# Substitutions in a nanobody modelled against a CinA family protein

The nanobody covered a largely helical surface, with neighbouring loops and a short stretch of strand, on a CinA family protein from Alteromonadaceae. All structures and binding changes were computed from predicted interfaces, not measured.

Target sequence: MTYLKENTKTALESIAQFCIEKELSVSCAESCTAGGIAYALTEIEGASSWFKESYVTYANSAKMHLVYVDEEILNKHGAVSEQTVVAMVKGCCARAAADIGISVSGIAGPGGGSEEKPVGTVWFAWSVAGEVVTAKQIFPGDRTAVRQAAIDFAITELAQQLIRR

Starting nanobody: QVQLQESGGGLVQPGGSLRLSCAASGSISSLNFMGWYRQPPGKQREWVATIFKNGGTRYADSVKGRFAISRDNAKNTVYLQMNDLKPEDTAVYYCNAFKGYEDSWGQGTQVTVSS

Structure prediction before any mutation:
């Protein structure tokens, strides 16, 4: 079981409170985190009122099929890119009819890295009412550590963006 | 990136109807999806409806059964038919289009539902 940091637990409660008060919903499209964000979001009691569905888009074909990412984007920019996570988050919000979205795509390792995109490289996108913010991180550690750090970052950054609204 | 222009907003009484139009500067048939958002007075912008490339549609719960999104690819236009309008539908309505990794947004059209 993924254990969440204290800051991540606080962020989850903040997200849940915001969504309940504003009557907003959340979805996500996850590649390297493989559903870990959805798992964390649903740790909050009552999450079914604001979290209905999400998409594990582990393969490139799943990104295209489930969340409408164009093959051209994947061919030109790769699965781990700003362009891909923007397409993923927009597609997942459209398909899930969600007000808020999170997308994550990265290289958890041990293989798959390059000099331009080393192991630990993870791109994120958040969409709030159609406004998209992106980020890139390069996390240290092995495959499990990279995936866990990506889950924590995706959640804590969403909470901070919602607080600023 | 296509340019979008909304029209058809105005003042209407509760229970009335309006049809919003969103004219695109280029072809809409290849866009991943188009949709409508709205921003009520003093509130954050919220999603209303989406039409996908394949013609499928999705709606926010608050408008389901009252609003209908459609398109005319030949005219490069998306429509929002709004029936049984309520005071809470008062908002600036924005058209949105998405292709690849790029959003396009219109400047908005005001809808006011007031008795």
């Amino acid at each position: 079981m993924t254990y969440l940091k204290e800051n991540t637990k606080t962020a989850l409660e903040s997200i849940a409170q915001f969504c309940i008060e504003k009557e907003l919903s959340v979805s996500c499209a996850e590649s390297c985190t493989a559903g870990g964000i959805a798992y964390a979001l649903t740790e909050i009691e009552g999450a079914s009122s604001w979290f209905k569905e999400s998409y594990v888009t582990y393969a490139n074909s799943a990104k295209m099929h489930l969340v409408y990412v164009d093959e051209e984007i994947l061919n030109k920019h790769g699965a781990v890119s700003e362009q891909t996570v923007v397409a993923m988050v927009k597609g997942c919000c459209a398909r899930a009819a969600a007000d808020i979205g999170i997308s994550v795509s990265g290289i958890a390792g041990p293989g798959g890295g390059s000099e331009e995109k080393p192991v630990g490289t993870v791109w994120f996108a958040w969409s709030v009412a159609g406004e998209v913010v992106t980020a890139k991180q390069i996390f240290p550690g092995d495959r499990t550590a990279v995936r866990q750090a990506a889950i924590d970052f995706a959640i804590t950054e969403l909470a901070q963006q919602l607080i600023r609204r | 990136q296509v340019q979008l222009q909304e029209s058809g907003g105005g003042l209407v009484q509760p229970g009335g109807s309006l049809r919003l139009s969103c004219a695109a500067s280029g072809s809409i048939s290849s866009l991943n999806f188009m949709g409508w958002y709205r921003q009520p007075p003093g509130k954050q912008r919220e999603w209303v409806a989406t039409i996908f490339k394949n013609g499928g549609t999705r709606y926010a719960d608050s408008v389901k059964g009252r609003f209908a999104i459609s398109r005319d690819n030949a005219k490069n236009t998306v429509y929002l038919q709004m029936n049984d309008l309520k005071p809470e539908d008062t908002a600036v309505y924005y058209c949105n289009a998405f292709k690849g990794y790029e959003d396009s947004w219109g400047q908005g059209t005001q809808v006011t539902v007031s008795s």

Numbering ran sequentially along each chain rather than by an antibody scheme, and all substitutions were in the binder. Initially, binder Phe33, Phe52, Phe98 and Tyr101 lay against the target's helices, while Lys99 and Asp103 formed salt bridges with target Asp70 and Lys90, respectively. Framework residues reached target Ala97, Ala129, Gly130, Glu131 and Arg165. Each mutant was made from, and compared with, the best design so far.

1. Phe52Gln in CDR2 was combined with Gly100Leu in CDR3. Phe52 had rested on target Tyr68 and Ala94, while Gly100 only grazed target Asp70, Ile73 and Ala87. With these substitutions, the binder was predicted to hold the target far less firmly, and they were dropped. No reliable binding arrangement emerged. Polar glutamine may have suited the nonpolar patch poorly, although the leucine could also have contributed.

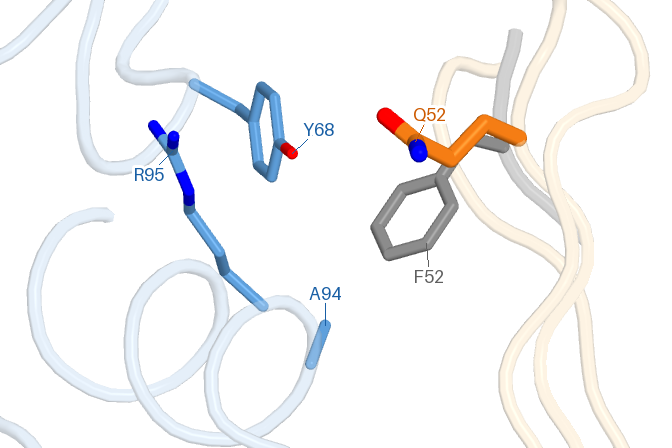
Phe52Gln, overlaid on the earlier design's pose near target Tyr68, Ala94 and Arg95, with the old side chain gray, the new one orange and target residues blue. Only one of the repeated predictions is pictured each time, with dashes for its possible hydrogen bonds; the text counts only contacts that most of the models share.

2. Arg58Tyr in CDR2 accompanied Asp103Tyr in CDR3. Arg58 had hydrogen-bonded to the backbone of target Arg95, and Asp103 had paired with target Lys90. Once these were introduced, the nanobody became a much weaker predicted binder and was set aside. The model could not place it with confidence, perhaps because bulky rings had replaced both polar partners.

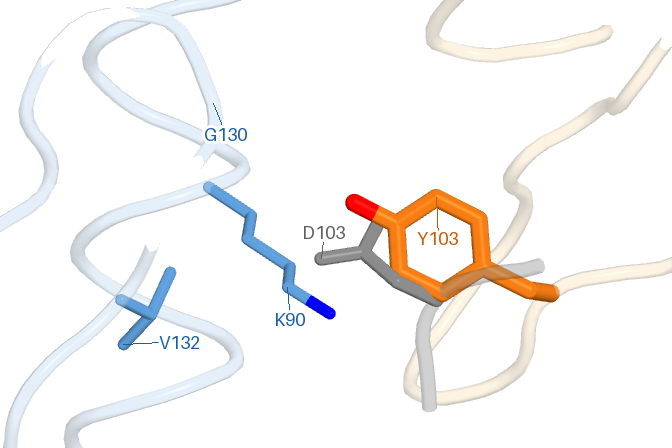
Asp103Tyr with target Lys90, Gly130 and Val132.

3. This mutant carried Phe52Arg and Phe98Tyr. Phe52 had contacted target Tyr68 and Ala94, and Phe98, in CDR3, had covered target Val86, Ala87 and Lys90. The starting design remained the far better binder in the model, which found no dependable pose for the mutant. Adding a charge or a hydroxyl at these largely nonpolar contacts may have been costly.

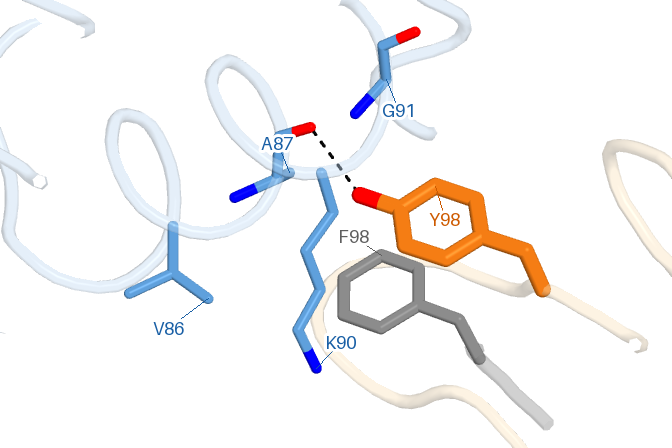
Phe98Tyr with target Val86, Ala87, Lys90 and Gly91.

4. Arg58Tyr was paired with Asp103Asn, again replacing the partners of the target's Arg95 backbone and Lys90. The computed hold on the target was far less firm, and neither substitution was kept. Tyr58 made no lasting contact. Asn103 hydrogen-bonded to target Lys90 and the Gly130 backbone but, being neutral, could not form a salt bridge. Binder Lys99 also lost its bridge to target Asp70. The new hydrogen bonds apparently did not offset these losses.

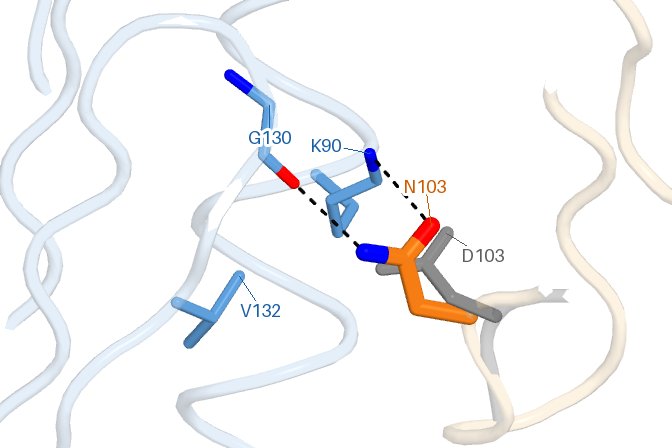
Asp103Asn with target Lys90, Gly130 and Val132.

5. Asn32Ser in CDR1 was combined with Gly100Leu. Asn32 had hydrogen-bonded to target Asp70 and the Tyr68 backbone, whereas Gly100 had made only glancing contact. The mutant was a weaker binder in the prediction and was discarded. The shorter Ser32 kept the backbone bond but not the bond to Asp70. Leu100 lay against target Asp70, Glu72 and Ile73, and binder Phe52 reached target Arg95. However, framework Tyr37 lost target Ala129 and Gly130, and Gln44 no longer packed against target Arg165, suggesting that the binder had shifted.

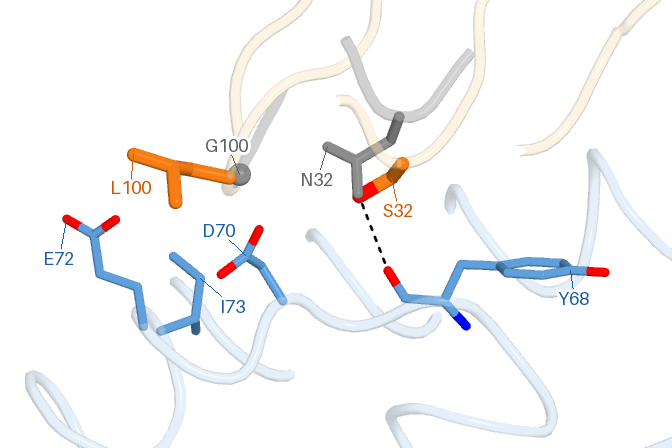
Gly100Leu and Asn32Ser with target Tyr68, Asp70, Glu72 and Ile73.

6. Asn96Arg, Phe98Trp and Tyr101Phe were made together in CDR3. Asn96 had brushed target Lys90, Phe98 had covered target Val86, Ala87 and Lys90, and Tyr101 had rested on target Ile73, Gln83 and Val86. The starting design was predicted to bind far better and was retained. The mutant had no trustworthy pose. Arginine may have repelled Lys90, or tryptophan may have been too large for its site.

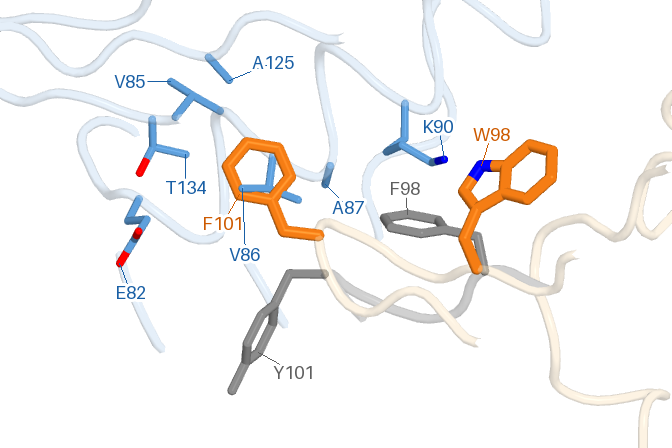
Tyr101Phe and Phe98Trp, overlaid on the earlier design's pose near target Glu82, Val86, Ala87 and Lys90.

7. Arg58Asp and Gly100Arg replaced the partner of the target's Arg95 backbone and the glycine beside target Asp70. With this pair, the modelled grip was far weaker, and the mutant was abandoned. Its placement was too uncertain to assign contacts. Aspartate cannot donate a side-chain hydrogen bond to a backbone carbonyl, and arginine may have crowded the space around position 100.

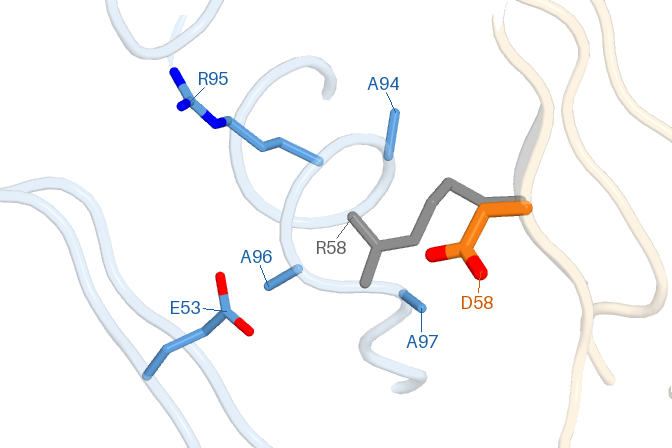
Arg58Asp, overlaid on the earlier design's pose near target Glu53, Ala94, Arg95 and Ala97.

8. Arg58Asn, Asn96Glu and Tyr101Phe were combined. Arg58 had bonded to the target's Arg95 backbone, Asn96 had skimmed target Lys90, and Tyr101 had covered target Ile73, Gln83 and Val86. The nanobody became a tighter predicted binder, and this mutant became the best design so far. Asn58 hydrogen-bonded to the backbone of target Ala94 and Arg95 and touched Ala97. Glu96 formed a salt bridge with Lys90, and Phe101 kept the tyrosine's contacts. Binder Phe33 lost target Gly91, and Asp103 stopped packing against Lys90 while keeping its salt bridge. The new polar contacts probably explained the gain, although no substitution was tested alone.

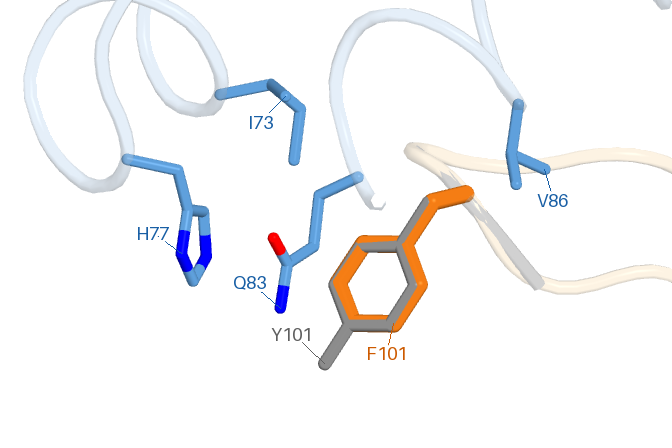
Tyr101Phe with target Ile73, His77, Gln83 and Val86.

9. Phe52Thr was made alongside the reversion Phe101Tyr. Phe52 had contacted target Tyr68 and Ala94, and Phe101 target Ile73, Gln83 and Val86. The best design so far was outperformed in the model, and both substitutions were carried forward. Thr52 touched only Tyr68, while Tyr101 had the same partners as phenylalanine. These contacts did not explain the improvement.

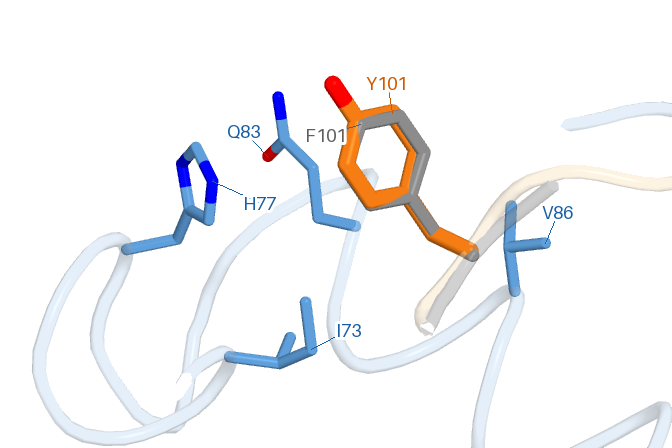
Phe101Tyr with target Ile73, His77, Gln83 and Val86.

10. This mutant carried Leu31Ile in CDR1, Gly56Asn in CDR2 and Lys99Glu in CDR3. Of the original residues, only Lys99 had steadily engaged the target, through its salt bridge with Asp70. With these changes, the binder was expected to hold the target less firmly, and they were not kept. None of the new residues made a persistent contact. Binder Phe33 regained target Gly91, while Tyr101 lost target Val86. Reversing the charge opposite Asp70 was the likeliest cause.

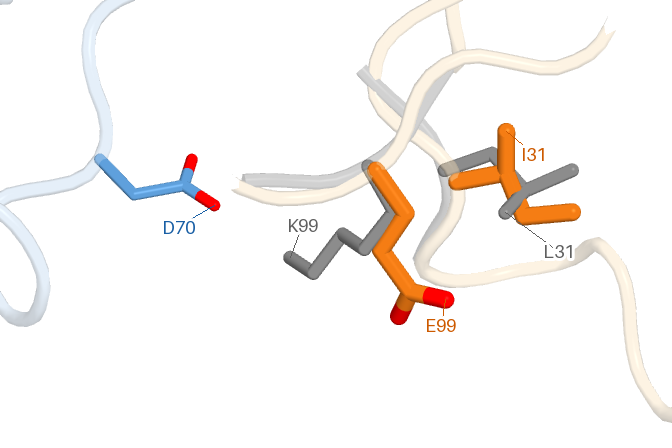
Lys99Glu and Leu31Ile with target Asp70.

11. Phe33Val in CDR1 was combined with Phe98Asp and Tyr101Glu. Phe33 had lain on target Lys90 and Ala94, and the other rings had covered the helical surface around target Val86. Once all three were introduced, predicted binding became far weaker, and the mutant was dropped. No credible complex was obtained. Valine offered less surface, and acids were probably ill suited to burial against nonpolar side chains.

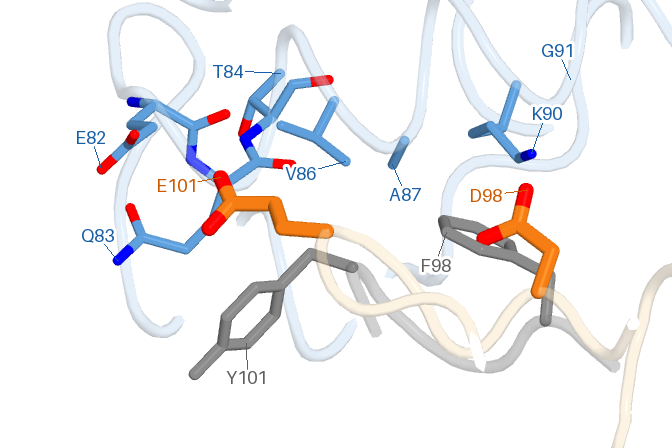
Tyr101Glu and Phe98Asp, overlaid on the earlier design's pose near target Gln83, Val86, Ala87 and Lys90.

12. Phe33Gln accompanied Thr50Trp in CDR2. Both original residues had touched target Ala94, and Phe33 also target Lys90. Mutant 9 remained by far the better computed binder and was kept. The new mutant could not be positioned reliably, possibly because glutamine removed aromatic packing or tryptophan overfilled the space beside Ala94.

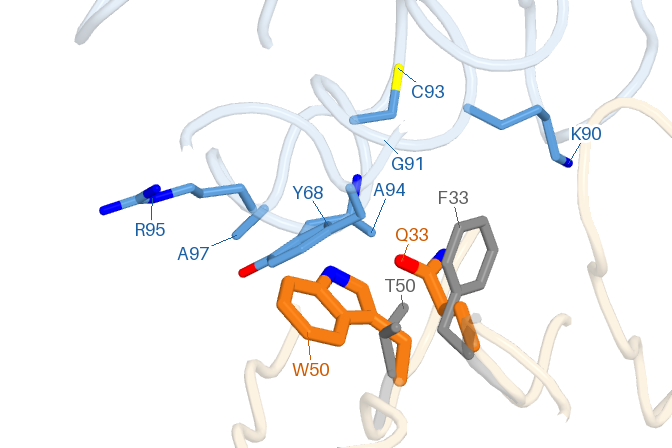
Thr50Trp and Phe33Gln, overlaid on the earlier design's pose near target Tyr68, Lys90, Ala94 and Arg95.

13. Asn58Tyr was paired with Tyr101Phe. Asn58 had bonded to the backbone of target Ala94 and Arg95, and Tyr101 had covered target Ile73, Gln83 and Val86. The binder was predicted to hold the target much less firmly, so neither change was retained. Tyr58 still touched target Ala97 but lost the backbone bonds, whereas Phe101 preserved its contacts. This suggested position 58 as the main cause, consistent with mutants 2 and 4.

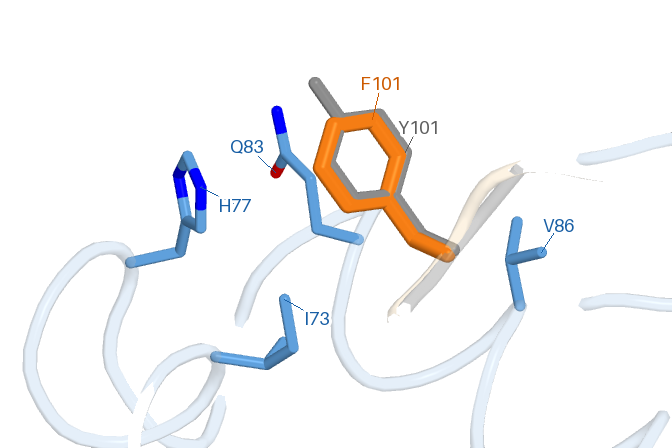
Tyr101Phe with target Ile73, His77, Gln83 and Val86.

14. Asn32Val and Lys99Tyr replaced residues that had both engaged target Asp70, with Asn32 also bonding to the target's Tyr68 backbone. The nanobody became a far weaker binder in the model, and the pair was discarded. Val32 merely rested on Tyr68, and Tyr99 found no stable partner. Binder Lys53 formed a new salt bridge with Asp70, which apparently could not replace the lost polar contacts.

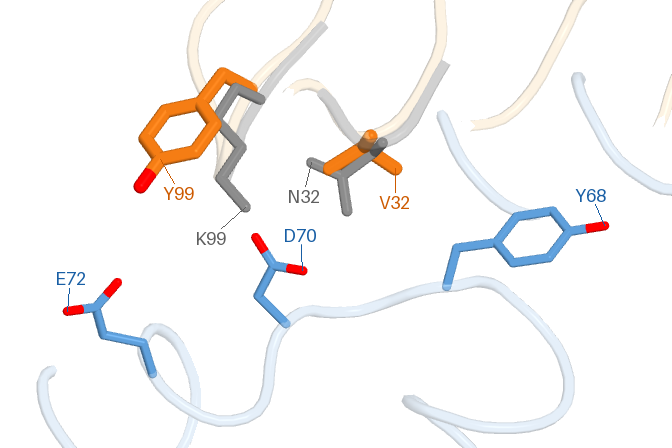
Asn32Val and Lys99Tyr with target Tyr68, Asp70 and Glu72.

15. Phe33Tyr was combined with Asn58Ser. Phe33 had contacted target Lys90 and Ala94, and Asn58 target Ala97 and the backbone of Ala94 and Arg95. The best design so far was roughly matched in predicted binding and stayed in place. Tyr33 kept the ring's packing, extended it to target Gly91 and hydrogen-bonded to the Lys90 and Gly91 backbone. Ser58 retained Ala94 and Ala97 but lost Arg95, and binder Thr52 lost target Tyr68. Gains and losses may have cancelled.

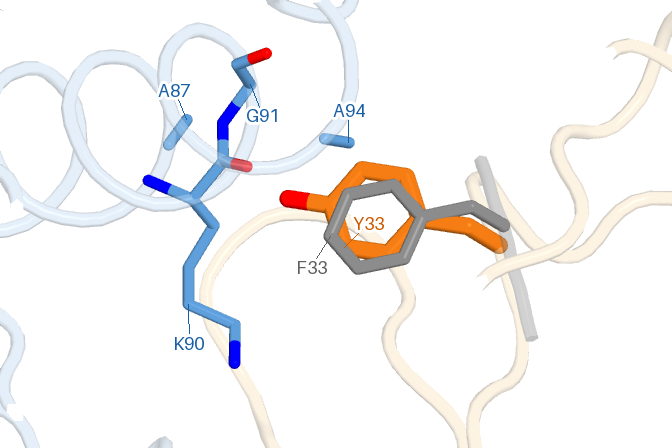
Phe33Tyr with target Ala87, Lys90, Gly91 and Ala94.

16. Thr52Ile and Gly56Asn were made in CDR2. Thr52 had touched target Tyr68, while Gly56 had no regular contact. With both substitutions, the binder was predicted to hold the target more firmly, and this mutant became the best design so far. Ile52 packed against target Tyr68 and Ala94, whereas Asn56 remained out of steady contact. Isoleucine, branched like threonine but larger and nonpolar, plausibly fitted the patch better, though an indirect effect of Asn56 was not excluded.

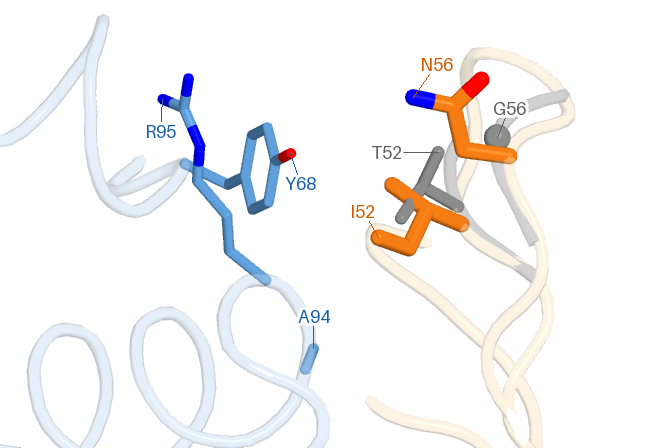
Thr52Ile and Gly56Asn with target Tyr68, Ala94 and Arg95.

17. Asn58Lys, Lys99Tyr and Tyr101Phe were combined. Asn58 now contacted target Ala97 and the Ala94 backbone, Lys99 paired with target Asp70, and Tyr101 covered target Ile73, Gln83 and Val86. Once these were introduced, the nanobody became a weaker predicted binder, and they were not adopted. Lys58 bonded to the target's Arg95 backbone instead and packed against Arg95 and Ala97. Phe101 kept its contacts, but Tyr99 only grazed Asp70. The lost salt bridge probably contributed.

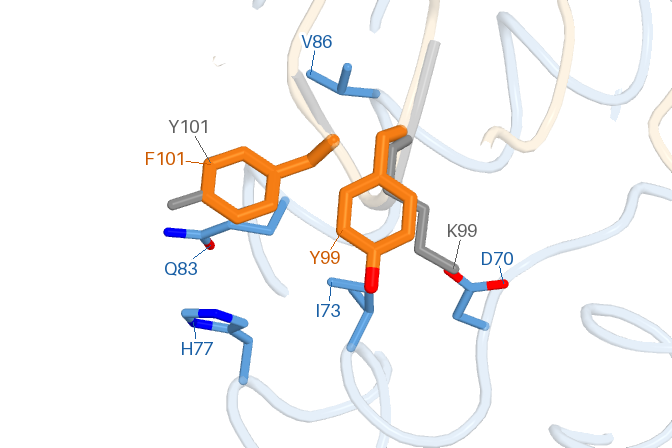
Tyr101Phe and Lys99Tyr with target Asp70, Ile73, His77, Gln83 and Val86.

Mutant 16 was the best design overall, with a confidently modelled interface and far better predicted binding than the start. Its net substitutions were Phe52Ile, Gly56Asn, Arg58Asn and Asn96Glu.

Final nanobody: QVQLQESGGGLVQPGGSLRLSCAASGSISSLNFMGWYRQPPGKQREWVATIIKNGNTNYADSVKGRFAISRDNAKNTVYLQMNDLKPEDTAVYYCEAFKGYEDSWGQGTQVTVSS

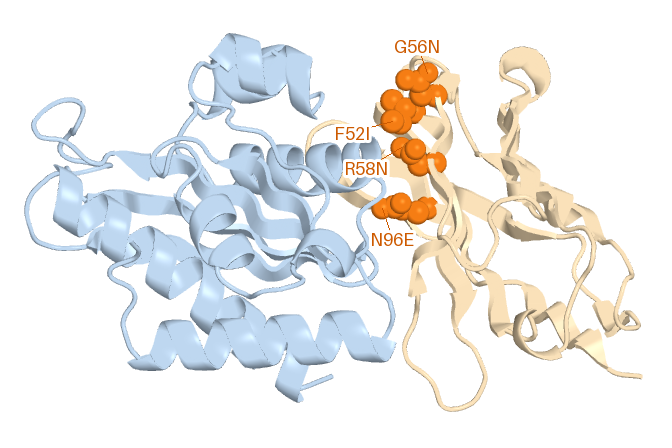
The final complex, with the target pale blue, the binder pale orange and side chains that differ from the start as orange spheres.

Because substitutions were always combined, preferences at single positions remained inferences. On the target's helices, the predictions favored aromatic binder residues: phenylalanine or perhaps tyrosine at 33, phenylalanine at 98, and tyrosine or phenylalanine at 101. At position 52, they favored a compact, branched side chain, best of all isoleucine, against target Tyr68 and Ala94. Binder Tyr37, Gln44, Arg45, Trp47 and Trp105 supplied framework contacts and were never varied.

Around this core, the predictions favored complementary polar groups: binder Glu96 and Asp103 for target Lys90, binder Asn32 and Lys99 for target Asp70, and a small hydrogen-bond donor such as Asn58 for the target's Ala94 backbone. They disfavored mutants that removed these salt bridges, placed tyrosine or aspartate at 58, put glutamine or arginine at 52, introduced acids at 98 and 101, or added bulk at 50, 98 or 100.